The target is a helix-turn-helix protein, or one domain of it, from Akkermansia glycaniphila: MEQKRIGLNIIGENLRRIRKSKKWTQTALIAHCQIMGWQLSRESLAKVETGLRRVNDAEVCLFAKVLRCPIDALMEGADEFLLAVARHGPDVS

The starting binder is a nanobody, numbered sequentially rather than by an antibody scheme: QVQLQESGGGLVQAGGSLRLSCAVSGIFPNGNAQYWYRQAPGKQRELVAIIDSDSETDYADSAKGRFTISRDNTKNTVYLQMDNLKPEDTAVYYCNAEEKDKEYWGQGTQVTVSS

Folding the sequences together gives this model.
Amino acid sequence: MEQKRIGLNIIGENLRRIRKSKKWTQTALIAHCQIMGWQLSRESLAKVETGLRRVNDAEVCLFAKVLRCPIDALMEGADEFLLAVARHGPDVS
Amino acid sequence: QVQLQESGGGLVQAGGSLRLSCAVSGIFPNGNAQYWYRQAPGKQRELVAIIDSDSETDYADSAKGRFTISRDNTKNTVYLQMDNLKPEDTAVYYCNAEEKDKEYWGQGTQVTVSS
């Protein structure tokens, strides 16, 4: 059994899961971001999915739009990590 | 191993149509995402159309309603139907395909739209 790391965002694992359920690679997800005008790099996406990068509320909305899923799907199972993620970690500018 | 070859470009009058093809040589699994990009002189390459592993499509605003991406898995070929062409569509068009961690690019095909 693997323990989930406390990271800088609450959506990364769900984002990866939803992306994989669509059989999308990270490159495919990035292409959808870029075509809507969101210049998200593959490196940034990888960091989001592994919890190494913070995600703001606008980005959560954009990910939901790109994946054509409800925002709730990205938040699934995050309740027990909210305080840990919300406390003082480094921001990614 | 895997190679992409674009064809179907050329000179066309504004308002006309072209159909670009991207043939994949070699073994390429069905259901991978494939893309069309274009690059006009002096500009950055831009993504124009996407066809996903689940055959969902997406288009740049400049292409919506005029361009249609499609795929024929029996021929390992992706198409870009371009209708109502405008001079600003003049560019080299590249197909791109991705498998796992690898990207594959074609050599490009020139599309020139005269006014």
């Amino acid at each position: 059994m693997e323990q989930k790391r406390i990271g800088l965002n609450i959506i990364g694992e769900n984002l990866r899961r939803i992306r994989k359920s669509k059989k999308w690679t990270q490159t495919a997800l990035i292409a959808h971001c870029q075509i809507m005008g969101w210049q998200l790099s593959r490196e940034s996406l990888a960091k989001v999915e592994t919890g190494l990068r913070r995600v703001n509320d606008a980005e959560v909305c954009l990910f939901a739009k790109v994946l054509r899923c409800p925002i709730d799907a990205l938040m699934e199972g995050a309740d027990e990590f909210l305080l840990a993620v919300a406390r003082h970690g480094p921001d990614v500018s | 191993q895997v190679q992409l070859q674009e064809s179907g470009g050329g000179l066309v009058q504004a308002g006309g149509s072209l159909r670009l093809s991207c043939a994949v040589s070699g073994i390429f699994p069905n259901g991978n995402a494939q893309y069309w990009y274009r690059q006009a002189p002096g500009k950055q390459r831009e993504l124009v159309a996407i066809i996903d592993s689940d055959s969902e499509t997406d288009y740049a605003d400049s292409a919506k309603g005029r361009f249609t991406i499609s795929r024929d898995n029996t021929k390992n070929t992706v198409y870009l139907q371009m209708d109502n062409l405008k001079p600003e569509d003049t560019a080299v068009y590249y197909c791109n395909a991705e498998e796992k961690d690898k990207e594959y690019w074609g050599q490009g095909t020139q599309v020139t739209v005269s006014s």

The site centers on a helical stretch of the target bearing Thr27, Ala28, Ala31, His32 and Ile35, preceded by a loop from Lys23 to Thr25. The nanobody lays Tyr35, Leu47 and Ile50 against the helix, while acidic side chains in its CDR2 and CDR3 loops meet the surrounding polar groups. All structures and outcomes here are computed predictions, untested by experiment. Each design mutates the best nanobody so far, the incumbent, and is compared with it.

The first design, p.Asp52Trp, replaces a CDR2 aspartate that lies against target Trp24 and His32 and hydrogen-bonds to the latter. As modeled, it appears to impair binding severely. No reliable complex emerges, perhaps because the bulky indole cannot fit where the small carboxylate sat.

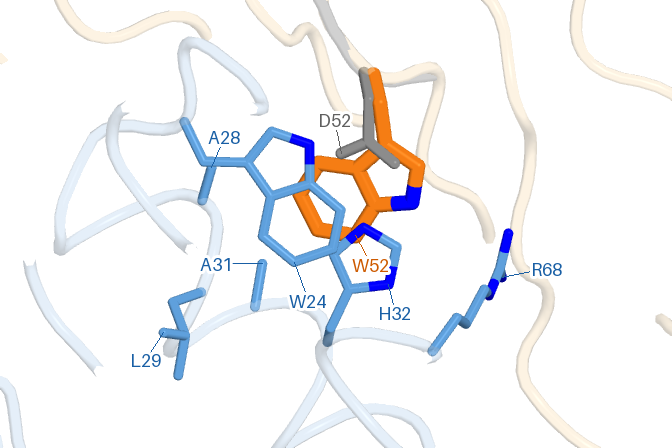
The mutation p.Asp52Trp is overlaid on the earlier pose near target Trp24 and His32, with the old side chain gray, the new one orange and target residues blue. Here and below, any dashes link polar atoms that lie close in one sampled model; the text follows the consensus of the predictions, so the two can differ.

Binder Ser53 hydrogen-bonds to the backbone of target Lys23, Asp54 grazes Lys22 and Trp24, and Asp58 bonds to His32, touches Ile35 and pairs with Arg68. Introducing p.Ser53Gly, p.Asp54Glu and p.Asp58Asn is predicted to lower binding sharply. The binder's placement becomes uncertain. Removing a hydroxyl and a charge may weaken CDR2's hold, but the three effects cannot be separated.

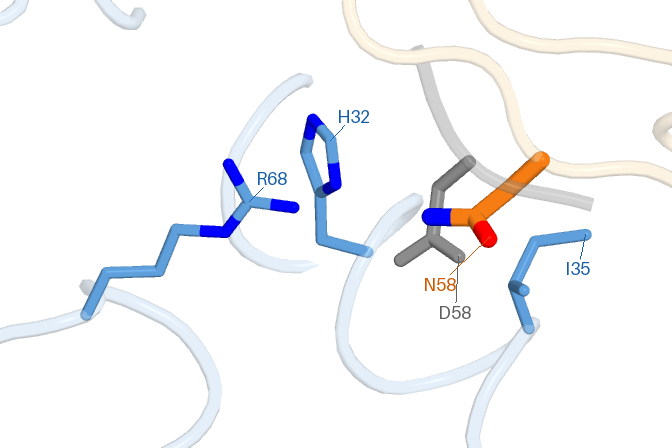
The mutation p.Asp58Asn is shown with target His32, Ile35 and Arg68.

Binding is next evaluated for p.Glu103Leu, at a CDR3 residue that only brushes target Thr27. The mutation helps predicted binding, and this design becomes the incumbent. The leucine's contact is just as marginal, although framework Ala60 now meets target Ile35. A nonpolar side chain may suit the threonine's methyl group better, but the contacts offer little explanation.

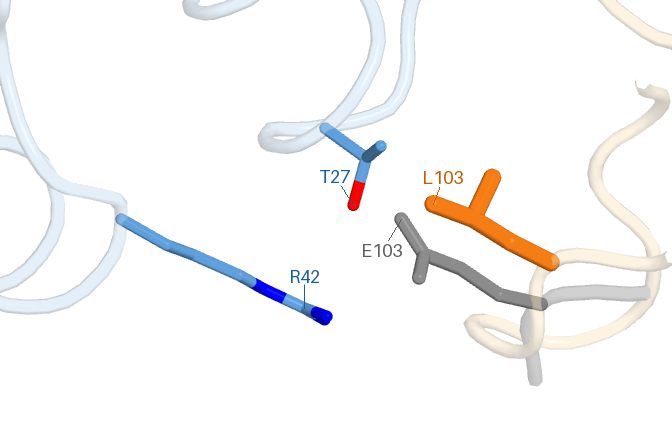
The mutation p.Glu103Leu is shown with target Thr27 and Arg42.

The next design combines p.Tyr35Arg, p.Ser53Asn and p.Glu98Gln. The tyrosine rests on target Ala31, the serine bonds to the Lys23 backbone, and the glutamate bonds to Thr25 and Thr27. Together the mutations appear to impair modeled binding. Arg35 and Asn53 preserve the old contacts, but Gln98 bonds only to Thr25, and Ala60 leaves target Ile35. A neutral amide may hold the threonines less well, or arginine may suit the nonpolar patch poorly.

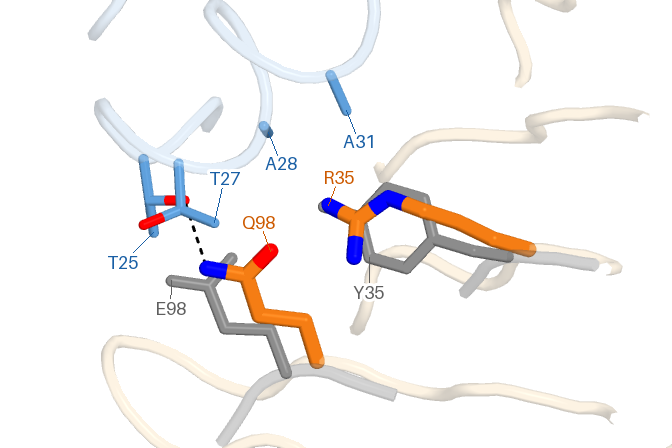
The mutations p.Glu98Gln and p.Tyr35Arg are shown with target Thr25, Thr27, Ala28 and Ala31.

In the incumbent, Tyr35 covers target Ala31, Asp54 engages Lys22 and Trp24, and Glu56 forms salt bridges with Lys22 and Arg68. Introducing p.Tyr35Asp, p.Asp54Gly and p.Glu56Lys is expected to lower binding greatly. No dependable pose is found. Plausible causes are a lysine facing positive charges and a carboxylate facing a methyl group.

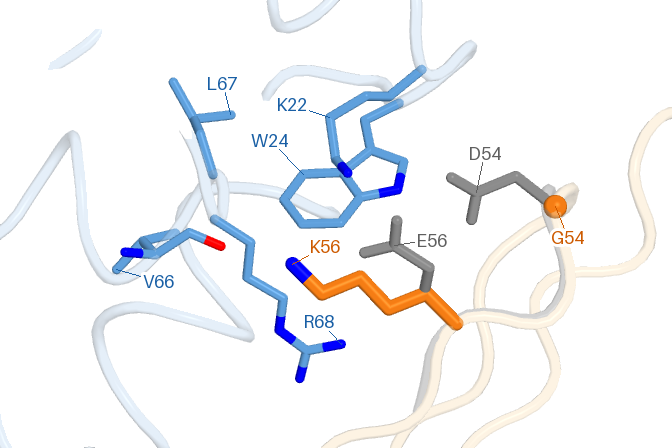
The mutations p.Glu56Lys and p.Asp54Gly are overlaid on the earlier pose near target Lys22, Trp24 and Arg68.

Binder Asn32 has no lasting contact, Glu98 holds target Thr25 and Thr27, and Leu103 skims Thr27. The combination of p.Asn32Tyr, p.Glu98Asp and p.Leu103Gln neither helps nor hurts predicted binding appreciably, so the incumbent stays. Tyr32 finds no steady partner, Asp98 retains the Thr25 bond, and Gln103 bonds to Thr27, which binder Tyr35 and Asp101 also reach. The polar contacts seem redistributed without net gain.

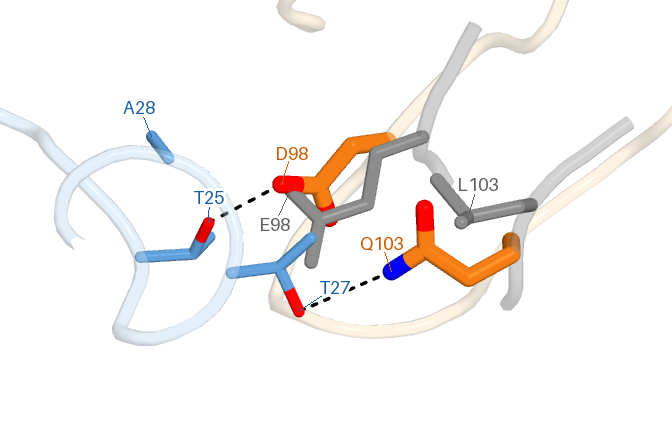
The mutations p.Glu98Asp and p.Leu103Gln are shown with target Thr25, Thr27 and Ala28.

The mutation p.Ala33Asn enlarges a CDR1 residue that just reaches target Ala28. In the model it appears to impair binding. The asparagine only grazes Thr25 and Ala28, and although Leu103 settles onto Thr27, Asp52 loses its hold on target Trp24 and His32. The added bulk probably disturbs the seating of CDR2.

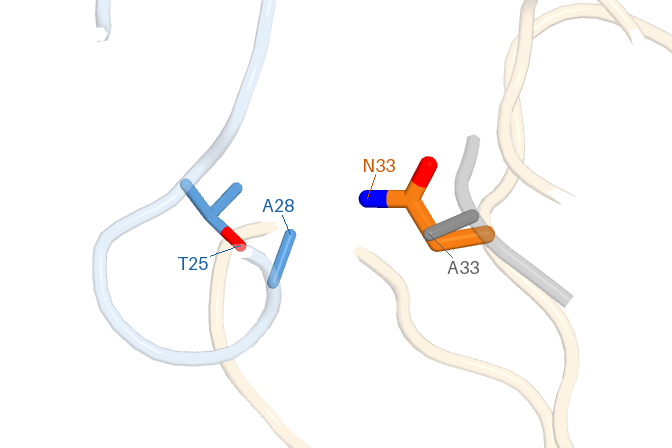
The mutation p.Ala33Asn is shown with target Thr25 and Ala28.

Introducing p.Glu98Thr, in place of the glutamate bonded to target Thr25 and Thr27, is predicted to lower binding. The new threonine makes no lasting contact, Asp101 loses a salt bridge to target Arg42, and Ala60 parts from target Ile35. This short, branched side chain apparently cannot reach the hydroxyls that a carboxylate engages.

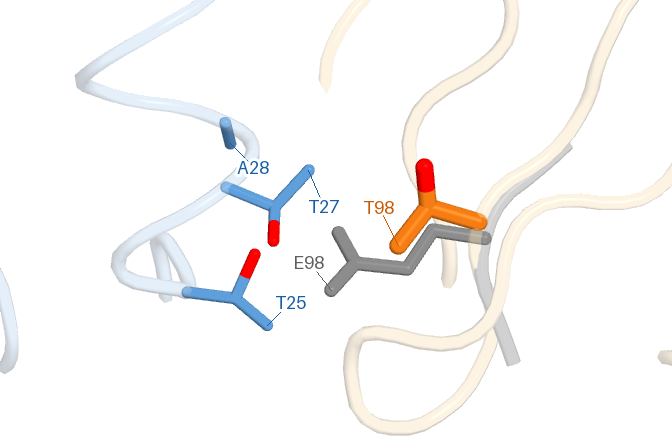
The mutation p.Glu98Thr is shown with target Thr25, Thr27 and Ala28.

Binding is evaluated for p.Tyr35Trp, p.Asp52Asn and p.Asp58Gln, which replace the ring on target Ala31 and both aspartates bonded to His32. The set hurts predicted binding badly, leaving no credible pose. Each exchange looks conservative, yet together they add bulk and remove two charges at the heart of the site.

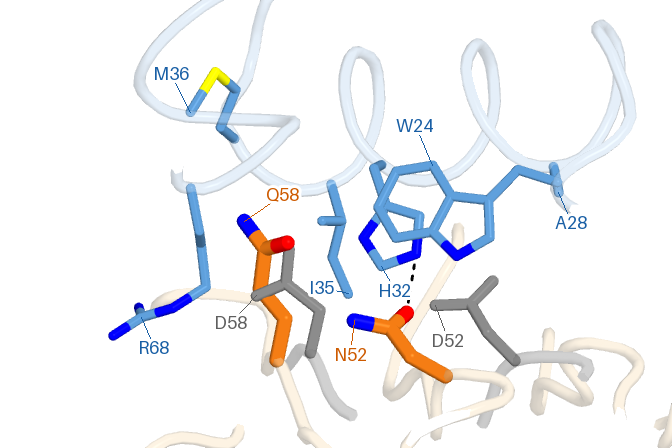
The mutations p.Asp58Gln and p.Asp52Asn are shown with target Trp24, His32, Ile35 and Arg68.

Another design replaces those two aspartates, along with the glutamate on target Thr25 and Thr27, through p.Asp52Tyr, p.Asp58Val and p.Glu98Asp. It appears to impair modeled binding. Tyr52 lies on Trp24 and bonds to the Ala28 backbone, Val58 touches target His32 and Ile35, and Asp98 keeps Thr25, now joined by Asp101. Neither CDR2 replacement hydrogen-bonds to the histidine, which is a likely cost.

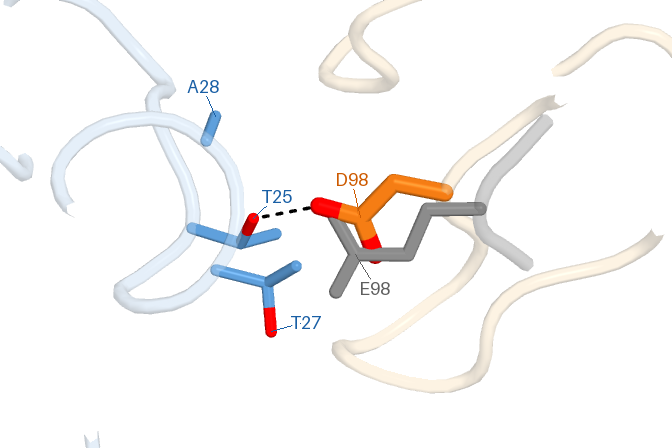
The mutation p.Glu98Asp is shown with target Thr25, Thr27 and Ala28.

Introducing p.Lys100Asp, at a CDR3 position with no steady partner, is expected to leave binding essentially intact, and the incumbent stands. The aspartate likewise stays clear of the target. Neighboring Asp101 gains hydrogen bonds to target Gln26 and Thr27 while Glu98 gives up its bond to Thr27, changes that may offset each other.

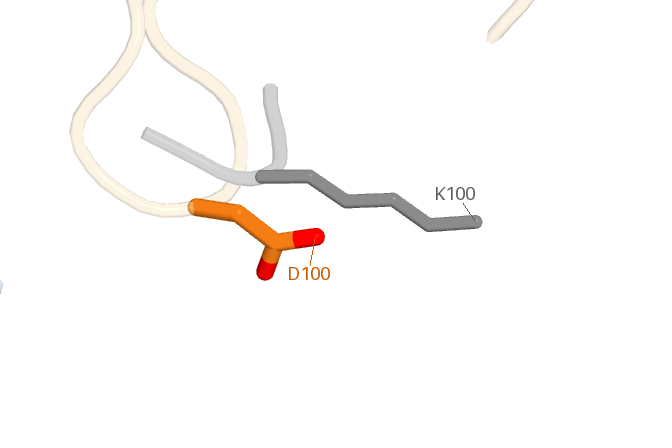
The mutation p.Lys100Asp is shown, with no target residue near enough to draw.

Binder Tyr35 rests on target Ala31, Ile50 spans Ala31, His32 and Ile35, and Asp52 holds Trp24 and His32. The combination of p.Tyr35Asn, p.Ile50Ser and p.Asp52Met greatly hurts predicted binding, and the complex cannot be placed with confidence. The pattern of polarity is inverted, with polar groups over the nonpolar patch and a nonpolar one at the hydrogen-bonding site, which probably explains the loss.

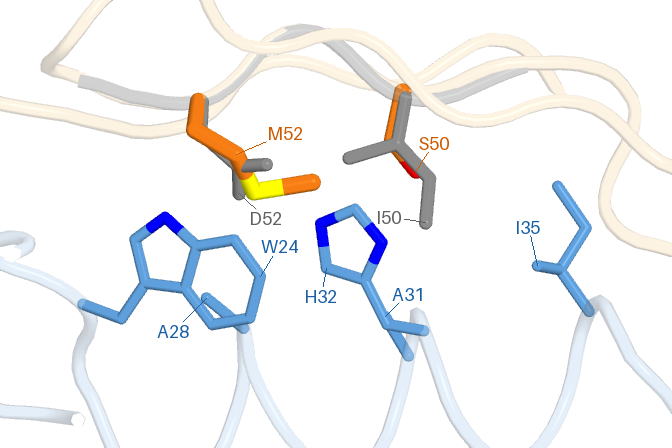
The mutations p.Asp52Met and p.Ile50Ser are overlaid on the earlier pose near target Trp24, Ala31, His32 and Ile35.

What is modeled next is p.Glu56Ser, at the glutamate that pairs with target Lys22 and Arg68. It appears to leave predicted binding about unchanged and is not carried forward. The serine merely brushes Arg68, and both salt bridges are gone. Ion pairs at an interface's rim compete with water, so these may contribute little.

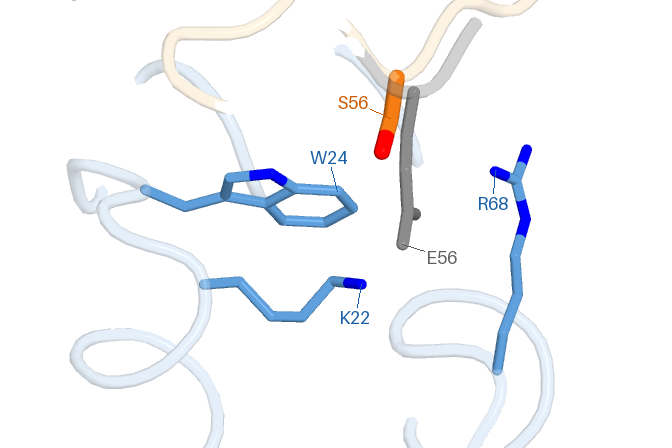
The mutation p.Glu56Ser is shown with target Lys22, Trp24 and Arg68.

Binder Tyr35 and Ile50 share target Ala31, with Ile50 extending to His32 and Ile35, while Leu103 skims Thr27. Introducing p.Tyr35Gln, p.Ile50Leu and p.Leu103Met is predicted to lower binding steeply. No settled pose results. Loss of the aromatic ring or altered branching at position 50 could spoil the fit, though neither is tested alone.

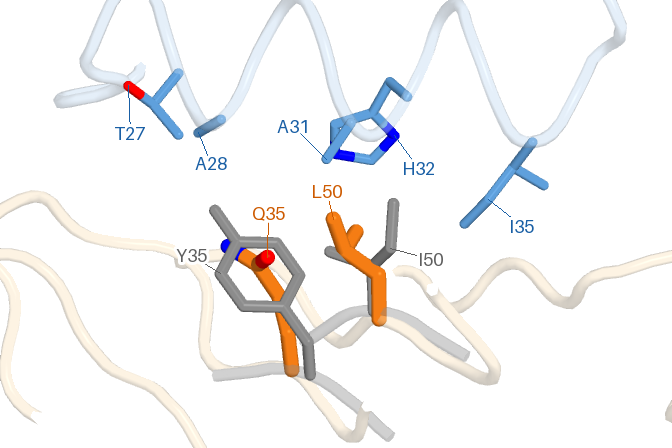
The mutations p.Ile50Leu and p.Tyr35Gln are shown with target Ala28, Ala31, His32 and Ile35.

Binding is evaluated for p.Asp52Glu, which lengthens the acid beside target Trp24 and His32 by one methylene. It hurts predicted binding. The glutamate keeps those contacts and Leu103 closes on Thr27, but Ser53 loses the Lys23 backbone and Ala60 loses target Ile35. With charge preserved, the extra length probably displaces the loop.

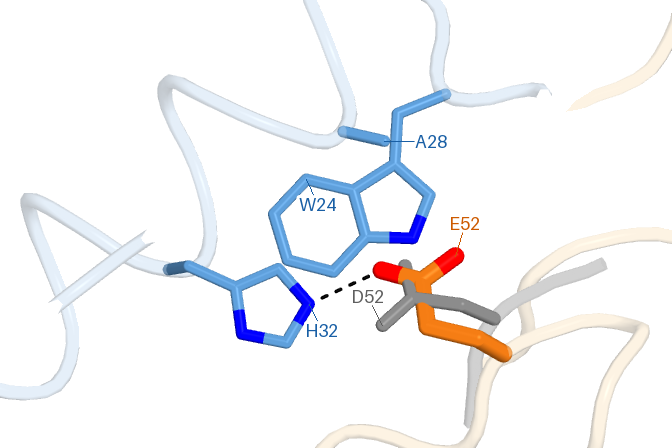
The mutation p.Asp52Glu is shown with target Trp24, Ala28 and His32.

The backbone of binder Thr57 bonds to target Arg68, Tyr59 grazes Ile35, and Glu98 holds Thr25 and Thr27. A design with p.Thr57Ile, p.Tyr59His and p.Glu98Gln appears to impair modeled binding severely, and yields no trustworthy pose. Both designs carrying Gln98 fare poorly, which hints that the charge matters, although each has other mutations.

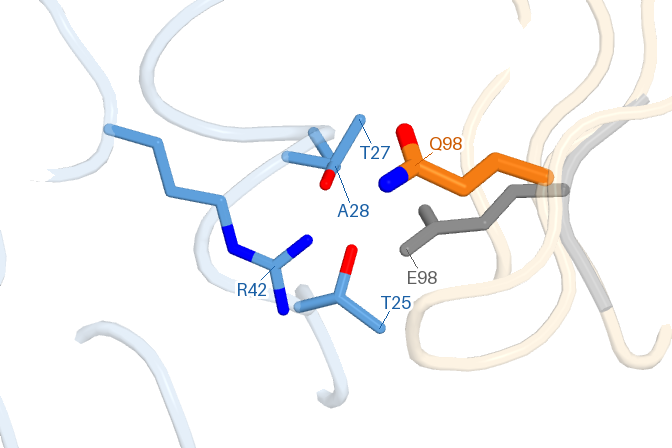
The mutation p.Glu98Gln is overlaid on the earlier pose near target Thr25, Thr27 and Arg42.

The mutations p.Tyr35Ile, p.Asp52Val and p.Tyr59Met replace the ring on target Ala31, the acid at Trp24 and His32, and a marginal neighbor of target Ile35. Introducing them is expected to lower binding drastically. The pose is again unresolved. Valine cannot hydrogen-bond to the histidine, and isoleucine may be a poor substitute for a flat ring.

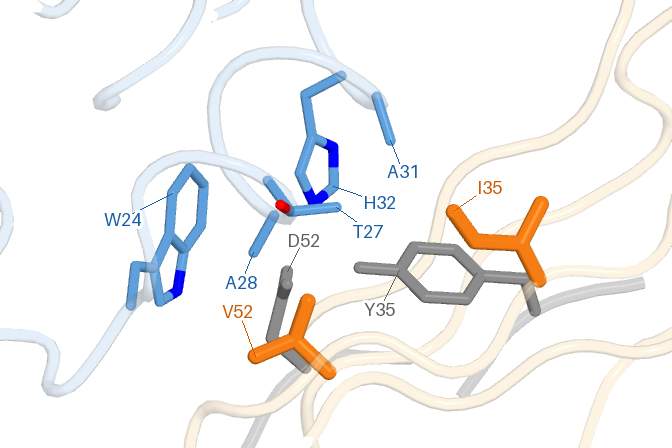
The mutations p.Asp52Val and p.Tyr35Ile are shown with target Trp24, Ala28, Ala31 and His32.

Binder Asn32 lacks a steady partner, Tyr59 scarcely reaches target Ile35, and Glu98 bonds to Thr25 and Thr27. The combination of p.Asn32Tyr, p.Tyr59Ile and p.Glu98Asp helps predicted binding and becomes the incumbent. Tyr32 and Ile59 add no substantial contact, and Asp98 keeps the Thr25 bond. Elsewhere, Tyr35 gains target Thr27 and a bond to the Ala28 backbone, and Asp52 bonds to Trp24, while Ser53 releases Lys23. The binder may be seated better. The earlier design with Tyr32 and Asp98 was neutral, so Ile59, the retained Leu103, or both may make the difference.

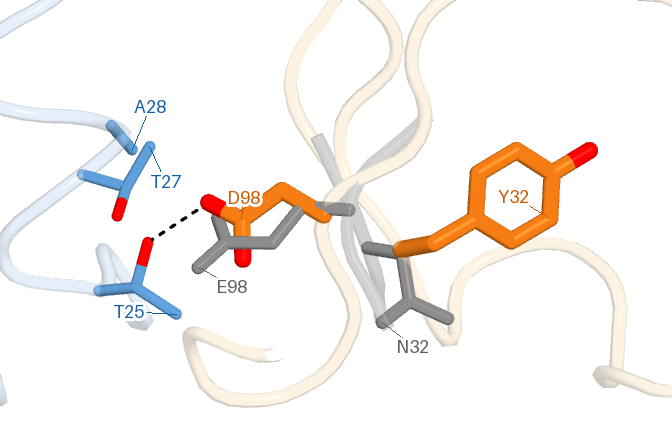
The mutations p.Glu98Asp and p.Asn32Tyr are shown with target Thr25, Thr27 and Ala28.

In this incumbent, binder Gln34 makes no lasting contact, Asp58 bonds to target His32 and touches Ile35, and Lys100 grazes Thr25. Modeled together, p.Gln34Met, p.Asp58Ala and p.Lys100Asp appear to enhance binding, and all are kept. Met34 stays off the target, Asp100 remains marginal, and Ala58 retains only target Ile35, while Glu56 loses its bridge to Lys22. The contacts do not explain the gain, though a methyl group beside the isoleucine may avoid the cost of stripping water from a carboxylate.

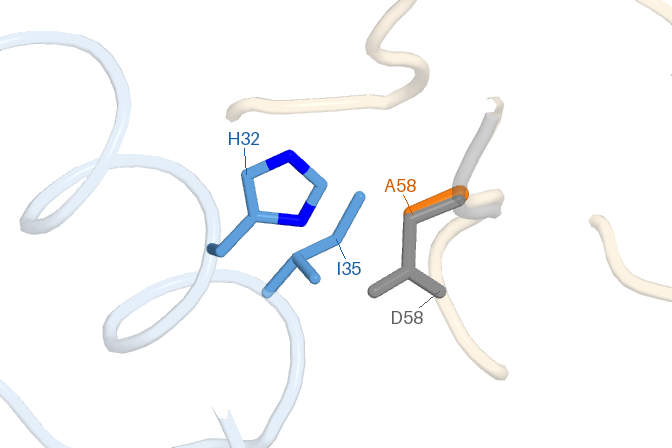
The mutation p.Asp58Ala is shown with target His32 and Ile35.

This design is the best overall, predicted to bind far better than the start, with moderate confidence in its interface. It carries p.Asn32Tyr, p.Gln34Met, p.Asp58Ala, p.Tyr59Ile, p.Glu98Asp, p.Lys100Asp and p.Glu103Leu: QVQLQESGGGLVQAGGSLRLSCAVSGIFPNGYAMYWYRQAPGKQRELVAIIDSDSETAIADSAKGRFTISRDNTKNTVYLQMDNLKPEDTAVYYCNADEDDKLYWGQGTQVTVSS

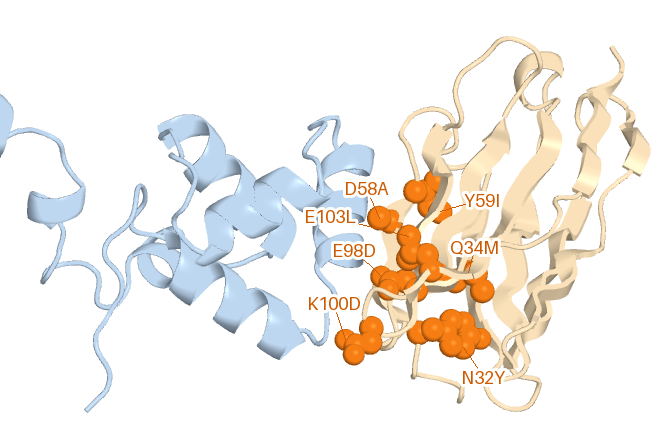
The final complex is shown with the target pale blue, the binder pale orange and the side chains that differ from the start as orange spheres.

The predictions favor nonpolar cover for target Ala31 and Ile35, supplied by binder Tyr35, Leu47 and Ile50, with Ala58 and Ala60 at the edge. Beside target Trp24 and His32 they favor aspartate at binder position 52, where even glutamate does worse. Around target Thr25, Gln26 and Thr27 they favor acids at binder positions 98 and 101, the latter also pairing with Arg42, and leucine over glutamate at 103. The salt bridges from position 56 and the hydrogen bond from 58 seem dispensable. The changes to avoid are enlarging Ala33 or Asp52, removing the acid at 98 and, on the weaker evidence of combined mutations, replacing Tyr35 or Ile50.